Q: What is the starting design, and how does it sit on its target?

A: The target is a T6SS effector amidase of the Tae4 family, from Zobellia: MEQLNEFQTMWMSYPDASSVLDQAFSKTNSPETSEATRNWIRSSFQNTCCVRLCYSLNHTVSHRVSQTDARAAGLSISDYVTGKNGKYIFNVPNVSDYLKDRYGAPTKKWEGTSTPSREDFAKEIANQQGIIIFHEQMGDLNGHVDLWEKGLVKTYNLFDTAHSMEFWVVSN

The starting design is a 70-residue minibinder: DDDDDSDDFSLDFQLVLAFIKQGGGFNAEFFRRVMRDADDRERRAVERVARQASPANRPEVEELLRELEQ

Here is the predicted structure of the unmutated complex.
């Protein structure tokens, strides 16, 4: 299994939600991507967290998402899309499966009835950096994925509502 | 599953396949536009993925596939 590194590249390249679909699927990357298609994507994708994580991964040297790695994790062609510098996975469970297959079990994991508690989990990762996944059965997203640096996320957390959480340490 | 290799499909078509399963925000006009020019391999891929459509999208996907069979 591979080791996660290049955290600063992931952190610095992590895109704003408002721009990521244009950056990942721009017309300069594909003549098949029409303006109508991009407008439809913007109006239809409300939560871009998985695409944003993949954008960060695809800006690294060693952690670009490939078809080979996605297929090894059990994903099919309907679970990812080709974009800038690699593949883009579209939902939280599939991102979790992908990370587990390529990088192994999460460094830390919390499940709603287990010890450590929700608060103990946040303390255990308080001085670490990496990728955090919140699993939640809200709408059609099934959770949230973000980057974590010593208590900070790029967008938001779901510590109050997630029924489970996973964390992978990412070194520099 | 070499027949389903996304590198052979256009970006628009890859998005159609992803959105059939993803749920949230299906666009019938976009689907019709992409499927108008779809070849046999593309149509087979859509039909295969459509059997796994998200509950939110399934009624629309099934209706659109019936339209294409005419």

Its acidic opening loop lies by the target's Gln67, Ile77 and Lys87. Its first helix runs along target residues 77 to 82, and its second meets Thr37 and Trp40. Every structure and binding effect here is computed, not measured.

Q: The first step substitutes binder Asp1 to His, Phe26 to Pro and Phe30 to Trp. Asp1 has no steady contact, Phe26 grazes target Trp40, and Phe30 rests on Thr37 and Trp40. Does this at least match the baseline, the best design so far?

A: No, it is predicted to fall short, with no reliable pose. No single substitution can be blamed.

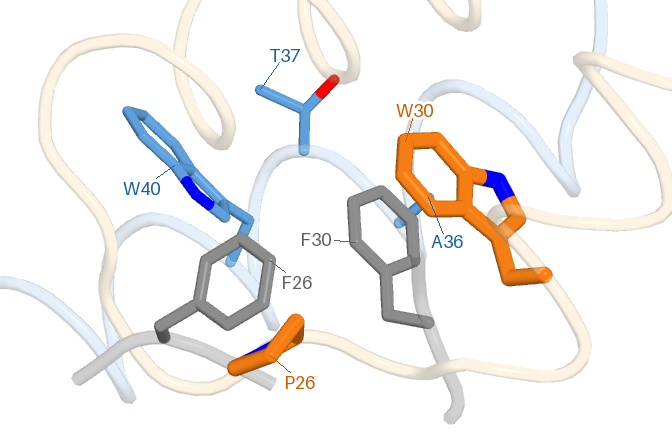
Phe30 to Trp and Phe26 to Pro near target Thr37 and Trp40, with old side chains gray, new ones orange and target residues blue. The close-ups each come from a single predicted structure, whose polar contacts are dashed; the text goes by what most predictions agree on, which may be fewer bonds.

Q: Binder Leu11 lies against target Phe25 and Ser30, while Arg33 has no steady partner. How would Leu11 to Val with Arg33 to Met fare?

A: Likely on par, so the baseline stays. Val11 only brushes Ser30 and nearby residues, and Met33 grazes Thr37. Leucine's longer reach seems dispensable in this pairing.

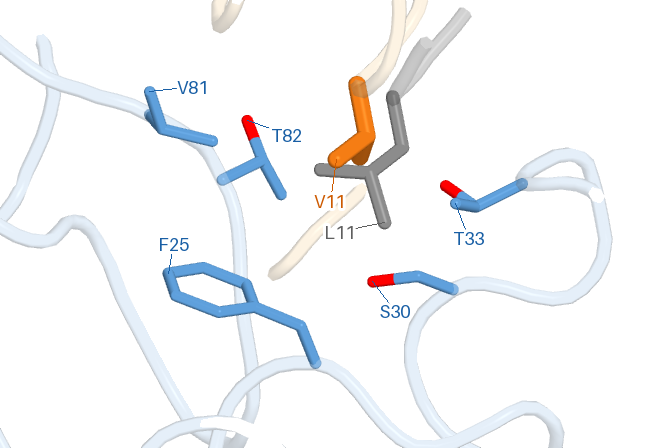
Leu11 to Val near target Phe25, Ser30 and Val81.

Q: What is expected of Arg33 to Ser alone?

A: Likely impaired binding, without a dependable pose. Contacts don't explain it, though a long side chain, arginine or methionine, may support the binder's second helix better.

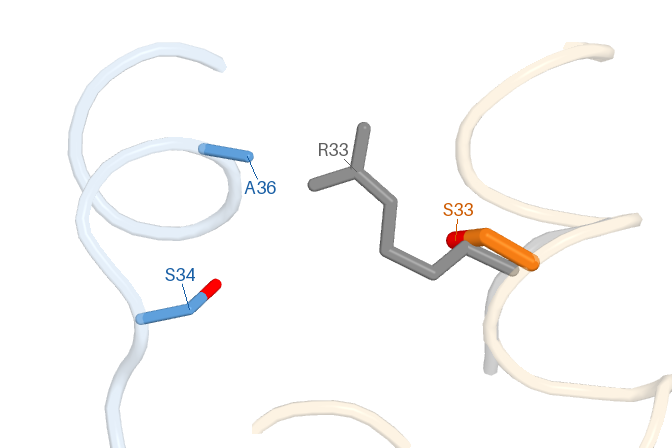
Arg33 to Ser near target Ser34 and Ala36.

Q: Binder Gly24 just brushes target Ser44. What would you anticipate from Gly24 to Gln?

A: Essentially no predicted change, so it is not kept. Gln24's backbone hydrogen-bonds to Ser44 while Gly25 loses its own bond there, probably an even trade.

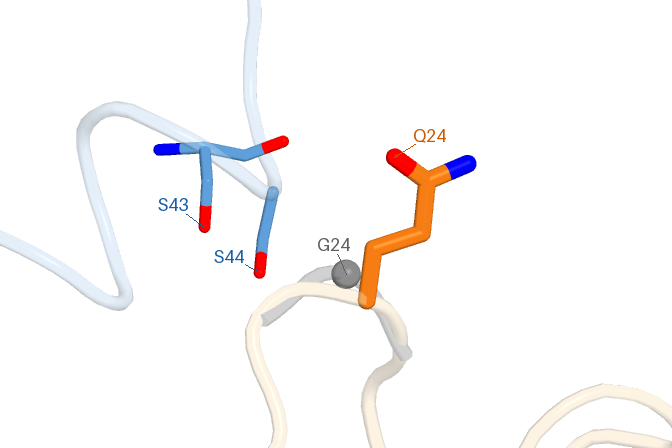
Gly24 to Gln near target Ser43 and Ser44, with the old binder laid onto the new pose.

Q: Binder Gln14 packs against target Val81 and Thr82 and hydrogen-bonds to Thr82, backbone included. Does Gln14 to Lys make a better binder?

A: No, a poorer one is predicted, with no trustworthy pose. Glutamine's amide both donates and accepts hydrogen bonds, which lysine presumably cannot reproduce against this strand.

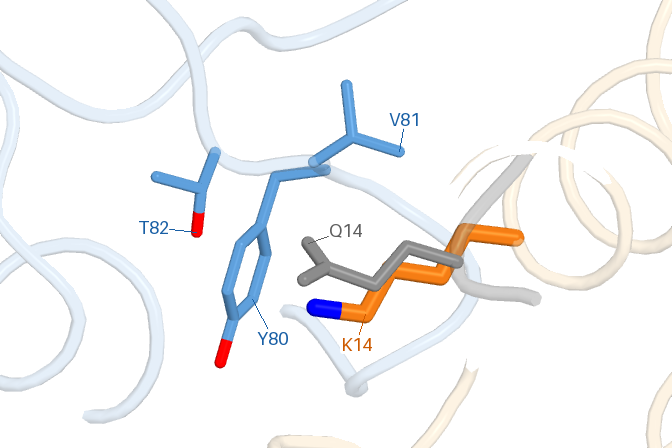
Gln14 to Lys near target Tyr80, Val81 and Thr82.

Q: Binder Asp12 grazes target Thr33, Leu15 contacts Ile41, and Phe30 meets Thr37 and Trp40. Does combining Asp12 to Asn, Leu15 to Lys and Phe30 to Gln clear the bar?

A: No, it is expected to do worse, and its placement is uncertain. Putting polar side chains against hydrophobic ones may be the cost.

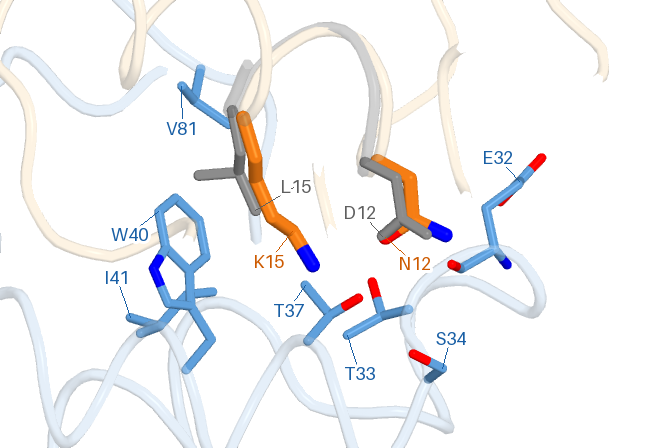
Leu15 to Lys and Asp12 to Asn near target Thr33 and Ile41, with the variant laid onto the earlier pose.

Q: Binder Asp5 lightly touches target Gln67, Arg71 and Ile77. How would Asp5 to Asn fare?

A: Likely far better, and it becomes the baseline. Asn5 hydrogen-bonds to Gln67, while binder Leu11 gains Val81 and Leu15 gains Trp40. A neutral amide may help this very acidic loop settle.

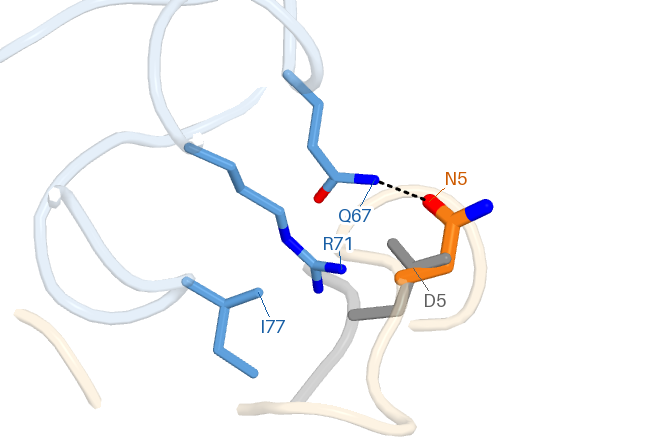
Asp5 to Asn near target Gln67, Arg71 and Ile77.

Q: Binder Asp4 now rests on target Ile77, its backbone bonded to Arg71. What is expected of Asp4 to Phe?

A: Likely impaired binding. Phe4 only skims Arg71, and contacts shift along the binder's first helix, with Leu11 losing Phe25 and Val81. The ring may unseat the loop.

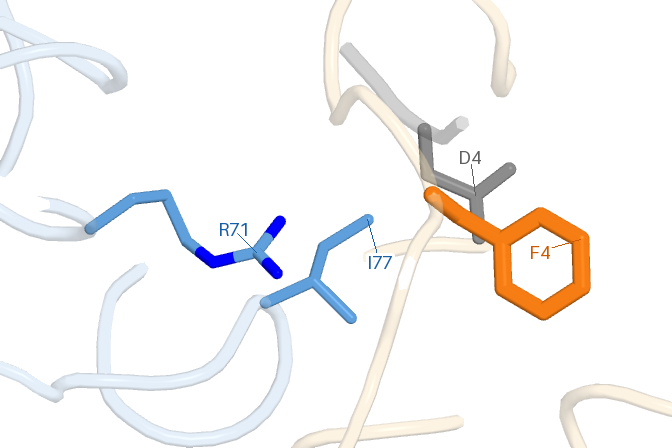
Asp4 to Phe near target Arg71 and Ile77.

Q: Binder Lys21 lies on target Ser78 and forms a salt bridge with Asp79. What would you anticipate from Lys21 to Leu?

A: A large predicted decline, with no reliable pose. Leucine cannot pair with Asp79, suggesting that the positive charge matters.

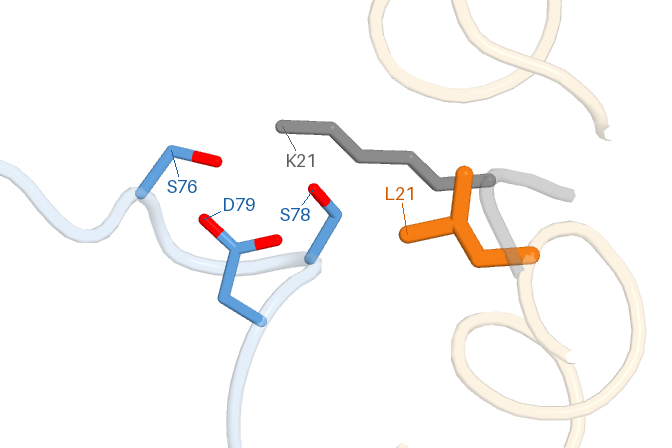
Lys21 to Leu near target Ser78 and Asp79.

Q: Binder Asp4 holds target Arg71 and Ile77, Asp12 meets Thr33, and Gln14 bonds to Thr82. Do Asp4 to Trp, Asp12 to Ser and Gln14 to Phe together make a better binder?

A: No, a far poorer one is predicted, and the pose is unresolved. Phenylalanine cannot make Gln14's side-chain hydrogen bonds, though the other substitutions may contribute.

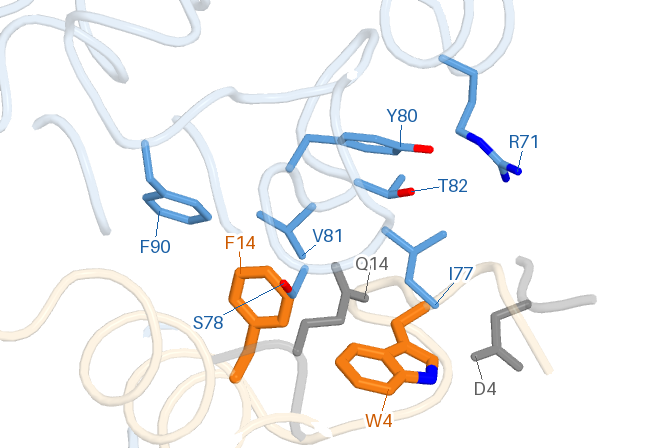
Gln14 to Phe and Asp4 to Trp near target Arg71, Ile77 and Thr82.

Q: Binder Ala18 scarcely reaches target Ser78, and Gly23 has no steady contact. Does Ala18 to Val with Gly23 to Lys clear the bar?

A: Yes, it is predicted to surpass the baseline by far, and both are carried forward. Val18 packs against Ser78 and Phe90. Lys23 lies along Asp140 and hydrogen-bonds to Asn142 and the Gln137 backbone. Filling a gap and reaching a new polar loop could both help.

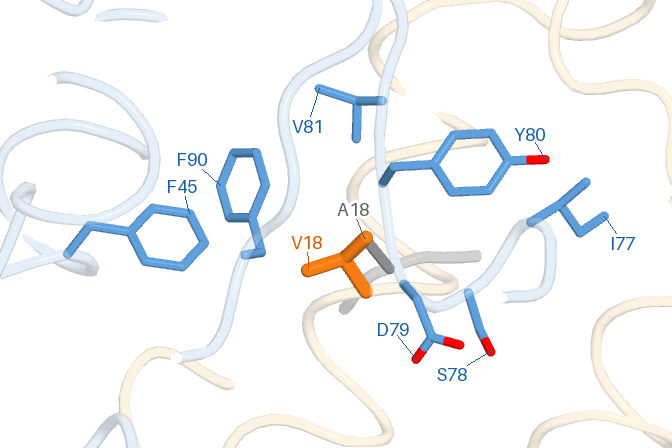
Ala18 to Val near target Ser78, Val81 and Phe90.

Q: Binder Leu17 covers target Ile77 and Ser78, and Val18 meets Ser78 and Phe90. How would Leu17 to Ala with Val18 to Asn fare?

A: Likely far worse. Ala17 loses Ile77, while Asn18 bonds to the Ser78 and Tyr80 backbones. Those bonds apparently cannot replace hydrophobic packing.

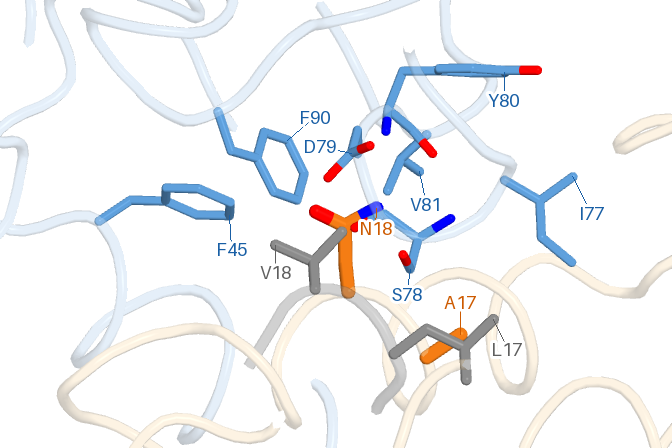
Val18 to Asn and Leu17 to Ala near target Ile77, Ser78, Tyr80 and Phe90.

Q: Binder Asp1 grazes target Arg71. What is expected of Asp1 to Glu, with Leu17 to Thr and Val18 to Leu at the Ile77, Ser78 and Phe90 patch?

A: Likely severely impaired binding. Glu1 has no steady partner, Thr17 loses Ile77, and Leu18 keeps only Phe90. Threonine may be too short, or leucine too bulky.

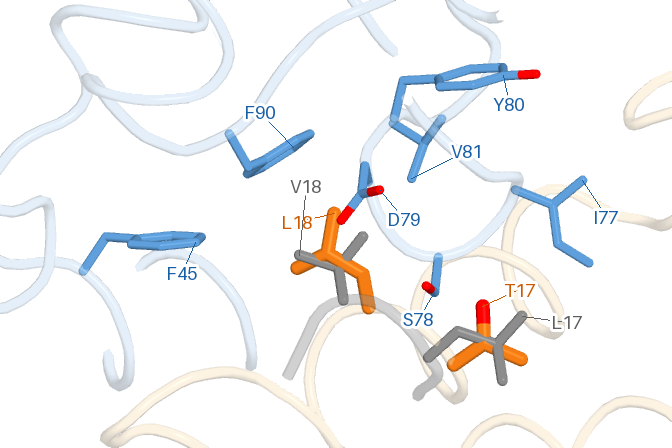
Val18 to Leu and Leu17 to Thr near target Ile77, Ser78 and Phe90.

Q: What would you anticipate from Val18 to Asn alone, against Ser78 and Phe90?

A: A large predicted decline. Asn18 bonds to the Ser78 backbone and still touches Phe90, but binder Gln22 loses its bond to the Phe90 backbone. This site seems to prefer a compact nonpolar group even when a hydrogen bond is available.

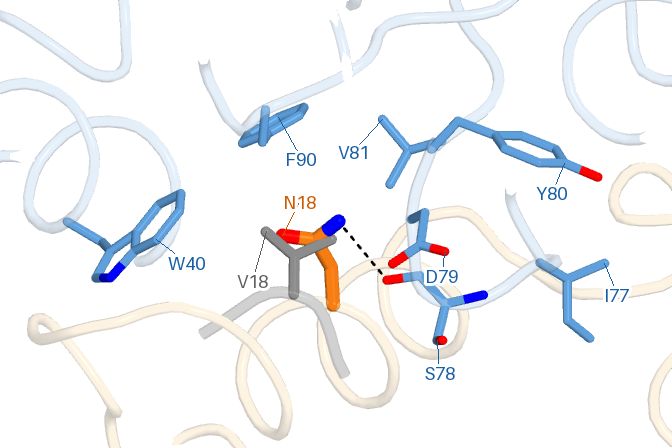
Val18 to Asn near target Ser78 and Phe90.

Q: Binder Asp12 brushes target Thr33 and Thr37, Leu15 contacts Ile41, Val81 and Phe90, and Phe19 meets Ser44 and Phe45. Do Asp12 to Glu, Leu15 to Phe and Phe19 to Met make a better binder?

A: Yes, by prediction, and this becomes the baseline. Glu12 hydrogen-bonds to Thr33 and rests on Thr37. Phe15 keeps leucine's partners and adds Phe25 and Phe45, while Met19 only grazes Phe45. The ring plausibly fills an aromatic pocket, though its share is not isolated.

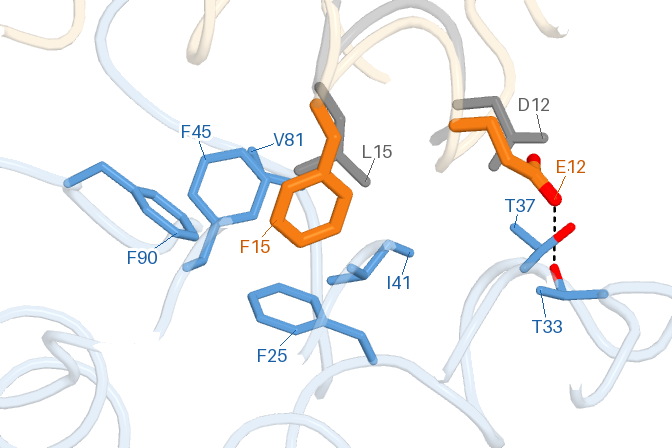
Leu15 to Phe and Asp12 to Glu near target Phe25, Thr33, Phe45 and Phe90.

Q: Binder Gln22 rests on target Phe45. Does Gln22 to Met clear the bar?

A: Yes, it is predicted to match the baseline, which stays. Met22 also rests on Phe45, so either flexible side chain seems to serve.

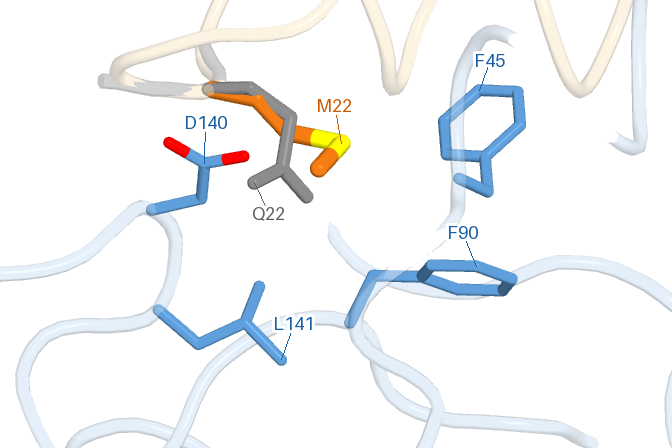
Gln22 to Met near target Phe45 and Phe90.

Q: Which design is best overall?

A: The one carrying Asn5, Glu12, Phe15, Val18, Met19 and Lys23, with a confidently modelled interface and far better predicted binding than the start: DDDDNSDDFSLEFQFVLVMIKQKGGFNAEFFRRVMRDADDRERRAVERVARQASPANRPEVEELLRELEQ

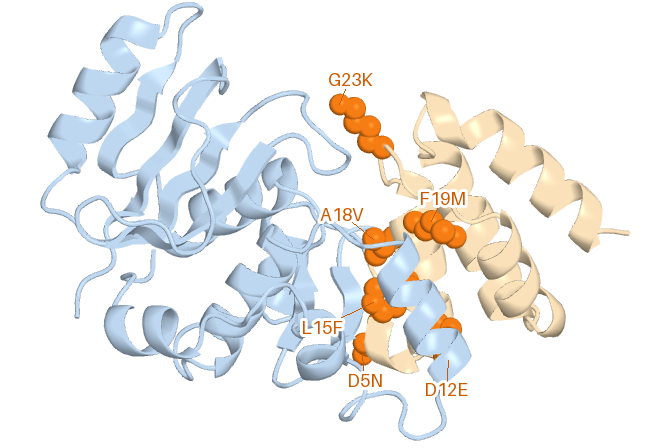
The final complex, with the target pale blue, the binder pale orange and changed side chains as orange spheres.

Q: What does this target want from a binder?

A: The predictions favor a helix with a hydrophobic face: an aromatic at binder position 15 among target Phe25, Ile41, Phe45, Val81 and Phe90, leucine at 17 over Ile77, and compact valine at 18. Around it they favor Gln14 for Thr82, Lys21 for Asp79, and a neutral amide at 5. Glu12 for Thr33 and Lys23 for the Asp140 loop also appear useful, though, like Phe15, Leu17 and Val18, their gains or roles rest partly or wholly on combined substitutions.

They disfavor large rings at 4, asparagine at 18, serine at 33, and giving up the amide at 14 or the charge at 21.